Researcher: A tryptophan on one of the target's helices lies against our nanobody, with a methionine a turn away. The target is a stress-response A/B barrel domain-containing protein from Bacillota, possibly just one domain of it.

Its sequence is: MIRHIFTASIKQGVTEEKLDGLLNAYRSLSEKVPETIQLTVGKNLGWYDTKITMALVADFENEEKWKNFMKNPDHLHIGETAATFLELSSIVVAQIEV

The starting nanobody is: QVQLVESGGGLVQPGGSLRLSCVDSRSIDEIAAANWYRQAPGKERELVAALFEWFPNMYADSVKGRFTISRDNAKNTVYLQMRDLKPEDTAVYYCNLQLFRETGPAPWGQGTQVTVSS

Predicted structure:
Amino acid sequence: MIRHIFTASIKQGVTEEKLDGLLNAYRSLSEKVPETIQLTVGKNLGWYDTKITMALVADFENEEKWKNFMKNPDHLHIGETAATFLELSSIVVAQIEV
Amino acid sequence: QVQLVESGGGLVQPGGSLRLSCVDSRSIDEIAAANWYRQAPGKERELVAALFEWFPNMYADSVKGRFTISRDNAKNTVYLQMRDLKPEDTAVYYCNLQLFRETGPAPWGQGTQVTVSS
Repeated sequence: MIRHIFTASIKQGVTEEKLDGLLNAYRSLSEKVPETIQLTVGKNLGWYDTKITMALVADFENEEKWKNFMKNPDHLHIGETAATFLELSSIVVAQIEV
Repeated sequence: QVQLVESGGGLVQPGGSLRLSCVDSRSIDEIAAANWYRQAPGKERELVAALFEWFPNMYADSVKGRFTISRDNAKNTVYLQMRDLKPEDTAVYYCNLQLFRETGPAPWGQGTQVTVSS
């Protein structure tokens, strides 16, 4: 099983409403992309580090399913909005085998 | 065994243009991400542009609208097109390529010097 992990901070001036809208758009992908075993996205609670504002975790059966999610038009469309909100230098992405 | 080479730097006047090239001995058909960094004297290396396989290209605010990252798989090359260059763009520019299924840190090349001066 492949676990995809994405963390980032939002740019200054991005409102809480815009962030909530983005997170809700990502949450809807679990229903639109059946290849996703589980998808969770949320705000960093800030208990340890406050530089990261959001995280997304998504699970896939294998690499092929992960690539299909990444290429999915609904995911790509959300990414266009995310790119306008997110701080480039803060983006950290990993895939682990579980 | 991996050899990454940046080129295309030089001396240019303010408002000028340059296109930087990044050539890697590995095939770039499987790029996960391509990054351009710059480092001015006495400053930390900063990420200025990123090309992602399945995400929009992103830019630092200081270069957005002036710089464009791209790739040409037929030439096995990643580019940074720089337009409307300013003195504050003066730095050594480095590319860094992450390919799918690679492990360990991607190597750095020697960089290419860009100097923007009258």

How do they meet?

Modeller: All structures and outcomes here are computed, so better and worse reflect predictions rather than measured affinities. Numbering runs sequentially along each chain, not by an antibody scheme. The nanobody's CDR2 lies across a mostly helical surface running from that tryptophan, Trp66, past Gly79 and Ala83 to Leu88. In CDR3, Phe100 touches Trp66 and Arg101 pairs with the target's Glu63. Each round mutates the template, meaning the best nanobody so far.

Researcher: The first round is Pro56Gly. This CDR2 proline rests against the target's Gly79, Glu80 and Ala83. What happens?

Modeller: It is predicted to bind far worse, with no reliable placement on the target. Glycine removes both the ring's contact surface and its restraint on the backbone, and either could matter.

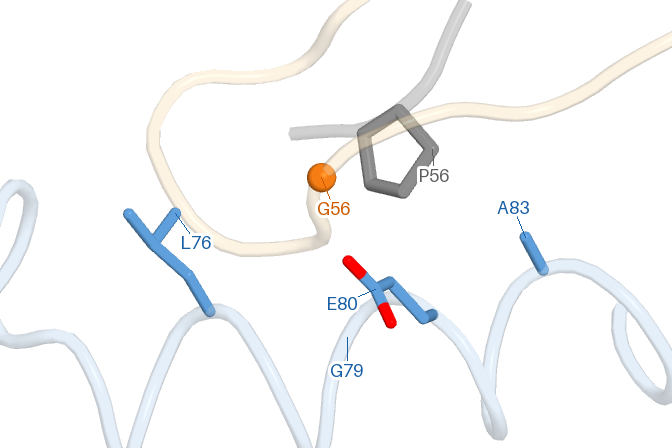
Pro56Gly near the target's Gly79, Glu80 and Ala83, with the old side chain gray, the new one orange and target residues blue. Here and below, any dashes link polar atoms that lie close in one sampled model; the description keeps to bonds found in a majority of the models.

Researcher: Next door, Phe55 covers the target's Gly79, Ala82 and Ala83. What about Phe55Arg?

Modeller: That comes out far behind in the prediction, and the binding mode is uncertain. Those small target residues leave room for a ring to lie close to the helix, and a flexible, charged chain probably suits that nonpolar patch poorly.

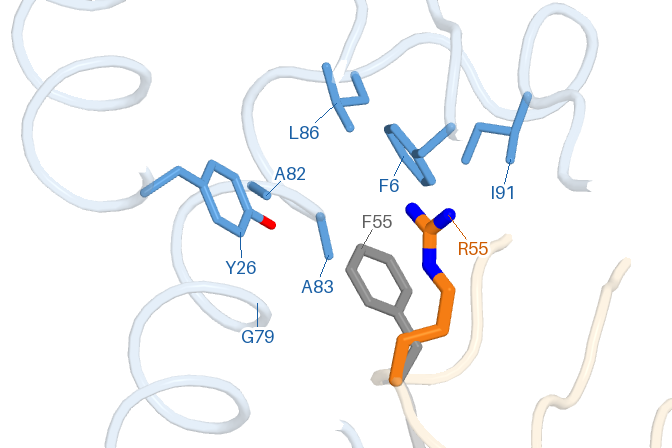
Phe55Arg overlaid on the earlier design's pose, with the target's Gly79, Ala82 and Ala83.

Researcher: And Phe55Asn, replacing the same ring with something uncharged?

Modeller: It is expected to be a much weaker binder, again without a trustworthy pose. Asparagine is short and polar, so it presumably leaves much of the patch uncovered.

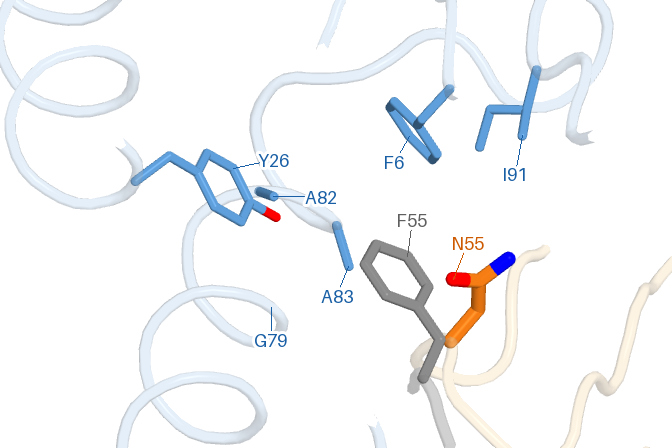
Phe55Asn overlaid on the earlier design's pose, near the target's Gly79, Ala82 and Ala83.

Researcher: Phe55Tyr + Arg101His changes that ring and also the CDR3 arginine that forms a salt bridge with the target's Glu63. How does it fare?

Modeller: The pair is far inferior by the score, and no dependable complex emerges. Histidine is shorter than arginine and mostly neutral, so it might lose the bridge, but this round cannot separate the mutations.

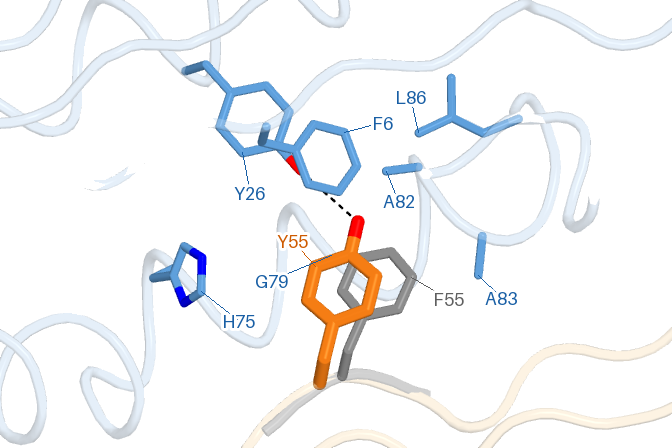
The Phe55Tyr mutation of the pair, with the target's Phe6, Tyr26, Gly79, Ala82 and Ala83.

Researcher: Then what about Phe55Tyr alone, on the patch around the target's Gly79?

Modeller: It is predicted to diminish binding sharply, leaving the pose unresolved. An added hydroxyl is enough, perhaps because there is little room for it or burying it is costly. The effect of His101 remains unknown.

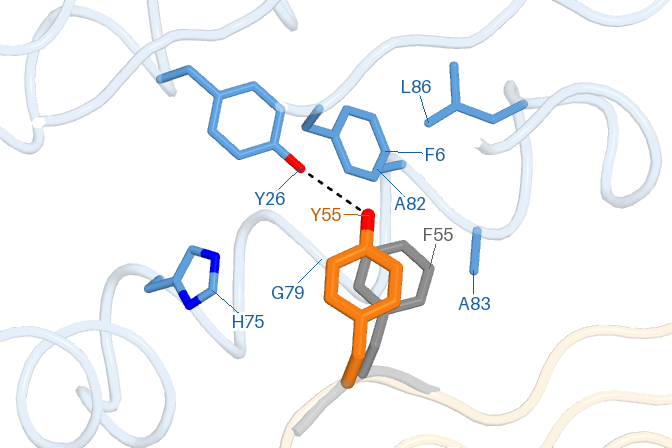
Phe55Tyr among the target's Phe6, Tyr26, Gly79, Ala82 and Ala83.

Researcher: Met58, also in CDR2, nestles among the target's Ala83, Leu88 and Ile91. What does Met58Tyr do?

Modeller: The prediction puts it far behind, with no convincing placement. Methionine can bend to fit between nonpolar side chains, which a broad, rigid ring may be unable to do.

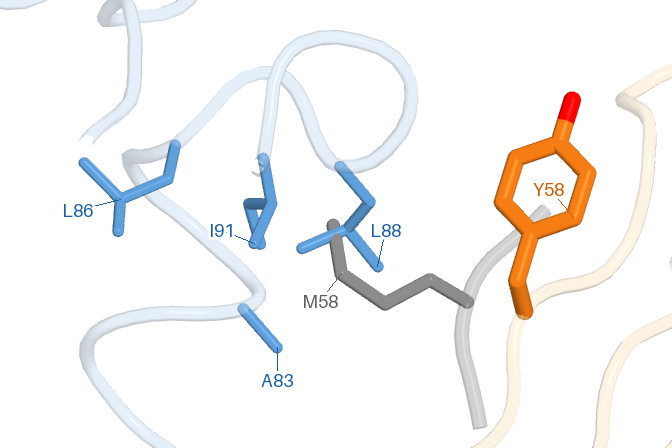
Met58Tyr beside the target's Ala83, Leu86, Leu88 and Ile91.

Researcher: Now Phe52Val + Pro56Gln. In CDR2, Phe52 touches the target's Leu88, while Pro56 meets Gly79, Glu80 and Ala83.

Modeller: This variant is predicted to bind much worse, and its position is uncertain. Valine has less reach and glutamine lacks proline's rigidity, so either or both could be responsible.

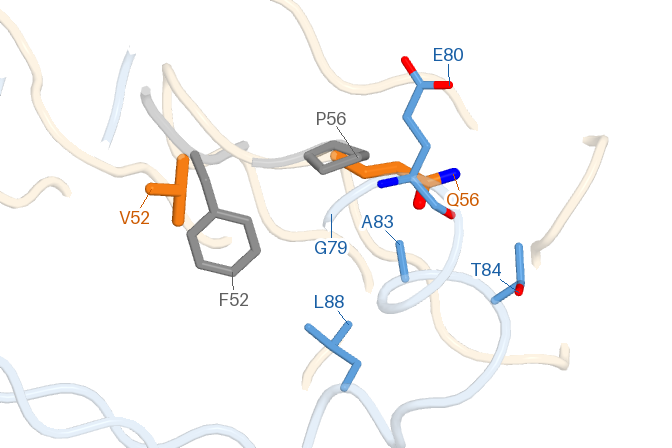
Phe52Val + Pro56Gln overlaid on the earlier design's pose, with the target's Gly79, Glu80, Ala83 and Leu88.

Researcher: Trp54 in CDR2 leans on the target's Trp66, Lys67, Met70 and Lys71. What about Trp54Tyr?

Modeller: It is expected to be a stronger binder and becomes the template. Tyr54 keeps Trp66, Met70 and Lys71 but gives up Lys67. The smaller ring may fit more comfortably while still covering nonpolar surface, though the contacts alone don't explain the gain.

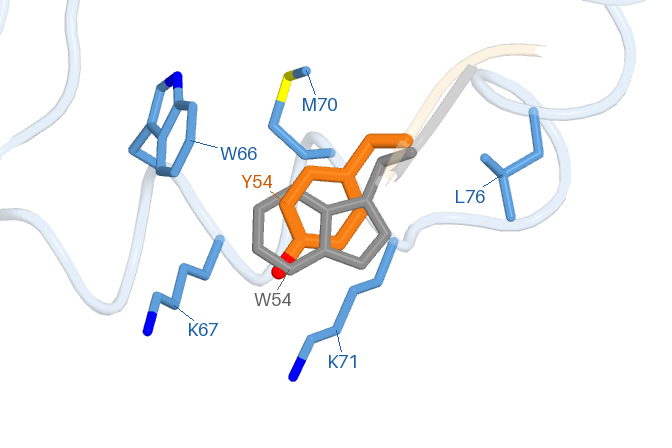
Trp54Tyr with the target's Trp66, Lys67, Met70 and Lys71.

Researcher: Ile31Tyr + Ala33Arg moves to CDR1, where neither original residue has a consistent contact with the target. What is the result?

Modeller: The pair comes out ahead in the prediction, and both mutations carry forward. Tyr31 still has no regular partner, but Arg33 hydrogen-bonds to the backbone of the target's Ile91. The nanobody's Glu30 also gains a salt bridge with Lys67, Phe52 reaches Ile91, and Phe100 meets Lys67. The loops may sit more snugly, though neither mutation can be credited alone.

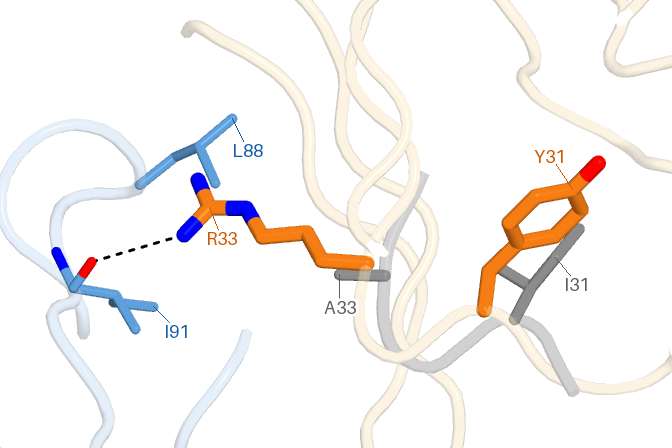
Ile31Tyr + Ala33Arg, with the target's Leu88 and Ile91.

Researcher: On this template, consider Phe55Tyr + Tyr59Leu. Phe55 still covers the target's Gly79, Ala82 and Ala83, and Tyr59 in CDR2 only grazes Leu88.

Modeller: Together they are predicted to diminish binding greatly. Tyr55 retains those contacts and hydrogen-bonds to Ala83's backbone, while Leu59 still just brushes Leu88. However, the nanobody's Phe52 loses Ile91 and Phe100 loses Lys67. The new bond may come at the cost of fit elsewhere.

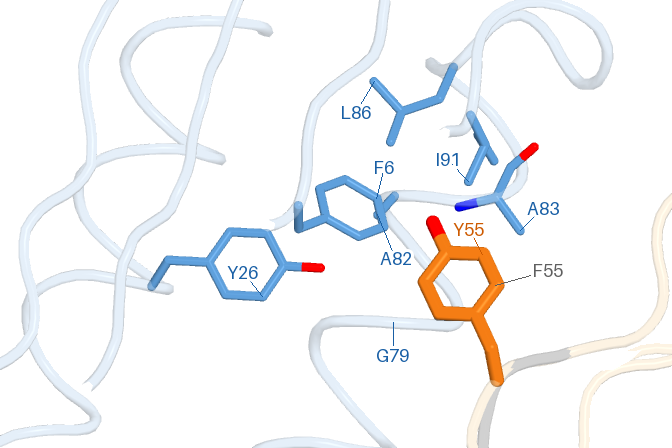
The Phe55Tyr mutation of the pair, near the target's Gly79, Ala82, Ala83 and Ile91.

Researcher: And Phe55Tyr by itself here, replacing the ring over those same target residues?

Modeller: By the score it is far inferior. Tyr55 holds only Gly79, the nanobody's Arg33 and Phe52 both lose Ile91, and Phe100 loses Lys67. The hydroxyl seems to disturb the fit on this template too, with no change at position 59 needed.

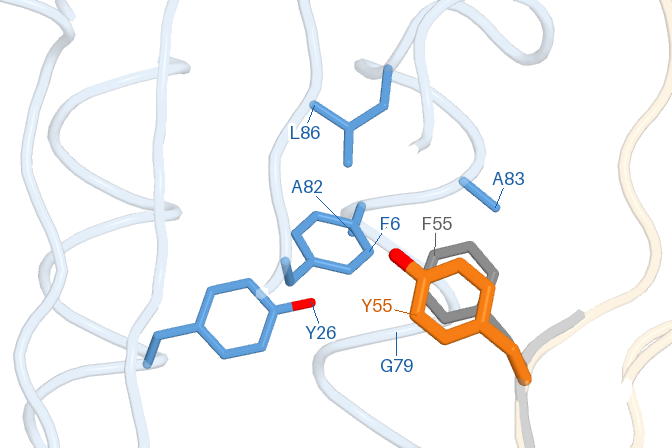
Phe55Tyr with the target's Gly79, Ala82, Ala83 and Leu86.

Researcher: What about Tyr54Gln + Arg101Leu? Tyr54 contacts the target's Trp66, Met70 and Lys71. Arg101 pairs with Glu63 but also lies near the positively charged Lys67.

Modeller: Expect a much weaker binder, according to the prediction. Gln54 keeps only Met70, and Leu101 scarcely reaches Glu63. The interface rearranges: the nanobody's Tyr31 meets Lys67, Glu53 meets Met70, and Phe55 trades Ala83 for Phe6. Glu30's salt bridge and Arg33's hydrogen bond disappear. Losing the ring, the charge or both could explain it.

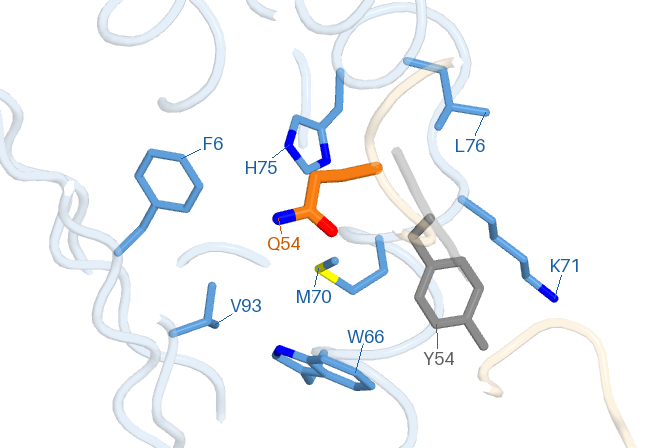
The Tyr54Gln mutation of the pair, with the target's Trp66, Met70 and Lys71.

Researcher: Next is Phe55Leu + Tyr59Arg, changing the ring on the target's Gly79 patch and the tyrosine that skims Leu88.

Modeller: It falls far behind in the prediction and has no reliable pose. Leucine is nonpolar but lacks a flat face, which may matter here, although Arg59 could also contribute.

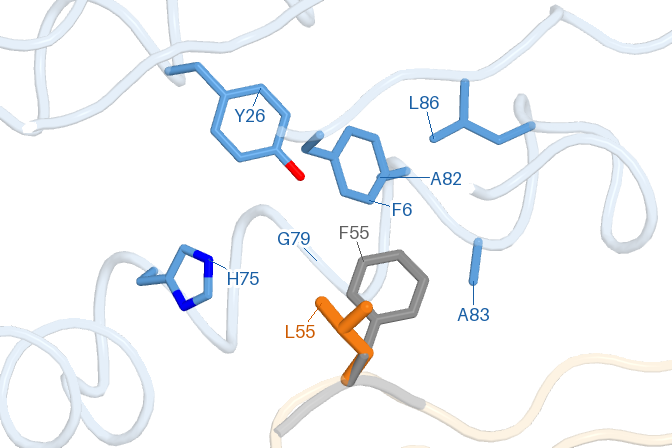
The Phe55Leu mutation of the pair, near the target's Gly79, Ala82 and Ala83.

Researcher: Tyr54Gly removes the side chain lying against the target's Trp66, Met70 and Lys71. What follows?

Modeller: Predicted binding is far worse. Gly54 makes only glancing contact with Met70, His75 and Leu76. The nanobody's Phe55 picks up Phe6, while its Ala50 loses Leu88. Since tryptophan and tyrosine both fare better than glycine, a ring here probably helps seat the loop.

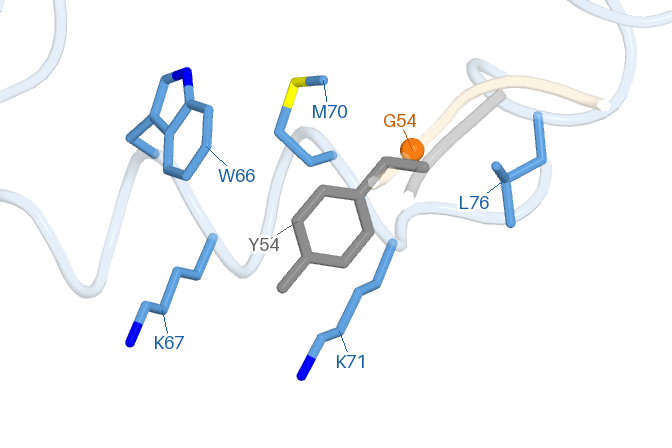
Tyr54Gly with the target's Trp66, Lys67, Met70, Lys71 and Leu76.

Researcher: Phe52 currently touches the target's Leu88 and Ile91. How does Phe52Glu do?

Modeller: It is predicted to diminish binding heavily. Glu52 finds no lasting contact, Ala50 loses Leu88, and the Glu30 salt bridge and Arg33 hydrogen bond go, although the nanobody's Tyr31 gains Trp66 and Lys67. A carboxylate is probably a poor neighbour for leucine and isoleucine.

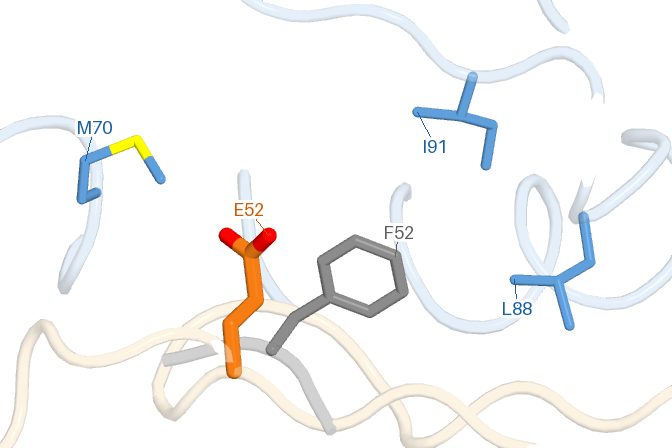
Phe52Glu with the target's Met70, Leu88 and Ile91.

Researcher: Glu53Lys reverses the charge of a CDR2 residue with no stable target contact. Does it matter?

Modeller: It is predicted to boost binding, so Lys53 joins the template. It has no stable contact either, and the nanobody's Arg33 and Phe52 actually lose Ile91. The contacts don't account for the gain, which might come from longer-range electrostatics or loop shape. Arg33's hydrogen bond appears dispensable.

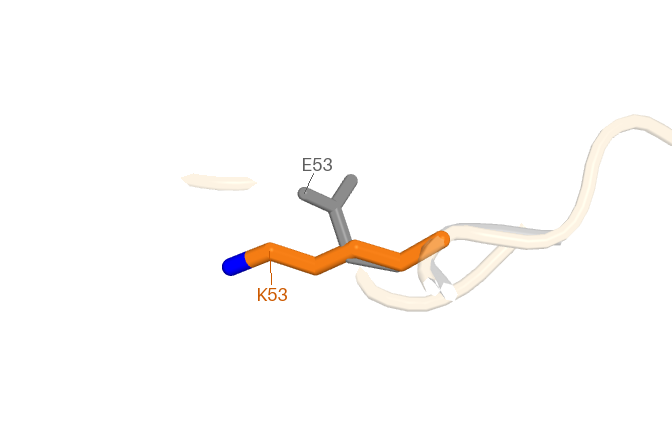
Glu53Lys, with no target residue near enough to be drawn.

Researcher: Then Phe52Trp + Tyr59Ala. Phe52 now rests on the target's Leu88, which Tyr59 touches only lightly.

Modeller: That is inferior by the score. Trp52 contacts Ile91 instead of Leu88, while Ala59 remains marginal. The nanobody's Phe55 leaves Gly79, Ala82 and Ala83 for Phe6. The bulkier ring may displace the loop, but Ala59 could play a part.

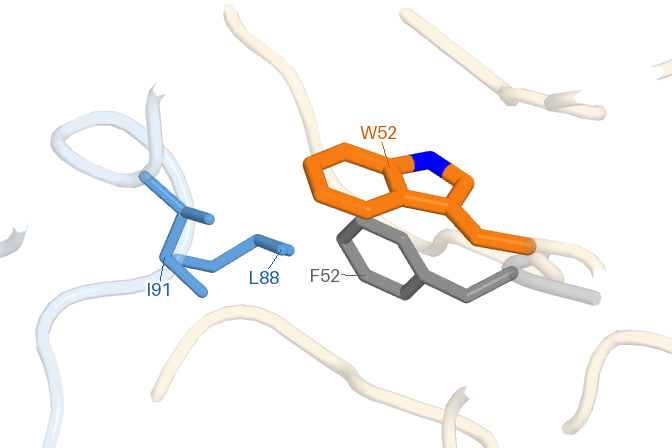
The Phe52Trp mutation of the pair, with the target's Leu88 and Ile91.

Researcher: What about Tyr59Leu alone, at that light contact with the target's Leu88?

Modeller: It comes out about level in the prediction, so the template keeps Tyr59. Leucine brushes Leu88 much as tyrosine does, suggesting that this position contributes little directly.

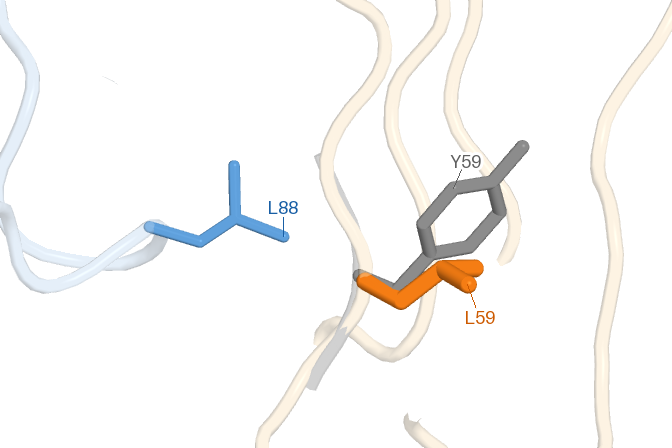
Tyr59Leu beside the target's Leu88.

Researcher: And Phe55Ile, a branched hydrocarbon in place of the ring on the target's Gly79, Ala82 and Ala83?

Modeller: It is expected to be a far weaker binder. Ile55 leaves that patch and only skims Met70 and His75. The nanobody's Pro56 loses Ala83, while its Asp61 presses against Lys11. Being nonpolar seems insufficient without phenylalanine's flat shape and reach.

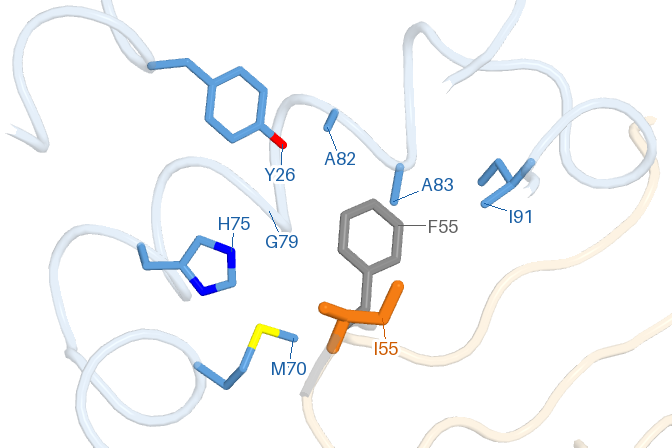
Phe55Ile with the target's Met70, His75, Gly79, Ala82 and Ala83.

Researcher: Which design is best overall?

Modeller: The one carrying Ile31Tyr + Ala33Arg + Glu53Lys + Trp54Tyr. It is predicted to bind far better than the start, though confidence in its modelled interface is only moderate.

Its sequence is: QVQLVESGGGLVQPGGSLRLSCVDSRSIDEYARANWYRQAPGKERELVAALFKYFPNMYADSVKGRFTISRDNAKNTVYLQMRDLKPEDTAVYYCNLQLFRETGPAPWGQGTQVTVSS

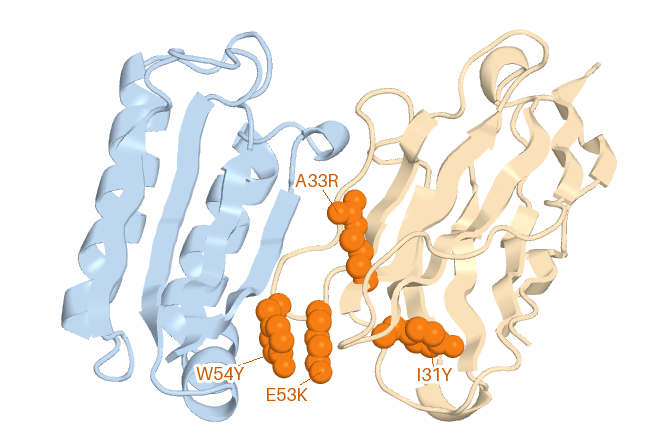
The final complex, with the target pale blue, the nanobody pale orange and side chains that differ from the start as orange spheres.

Researcher: So what does this target want from a binder?

Modeller: The predictions favor a largely nonpolar CDR2 with closely fitted shapes. They want Phe55 over the target's Gly79, Ala82 and Ala83, with rigid Pro56 beside it. Position 54 does best with a ring against Trp66, Met70 and Lys71, tyrosine more than tryptophan. Phe52 and flexible Met58 cover the target's Leu88, helped by the nanobody's Leu47 and Ala50.

The modelled complex also keeps Phe100 on the target's Trp66, and salt bridges from Arg101 to Glu63 and from Asp61 to Lys11, though none of these is tested in isolation. Away from steady contact, the predictions prefer lysine to glutamate at 53, favor Tyr31 and Arg33 as a pair, and accept leucine at 59.

They argue against glycine at 54 or 56, an acid at 52, tyrosine at 58, and every replacement tried for Phe55, even one that adds only a hydroxyl.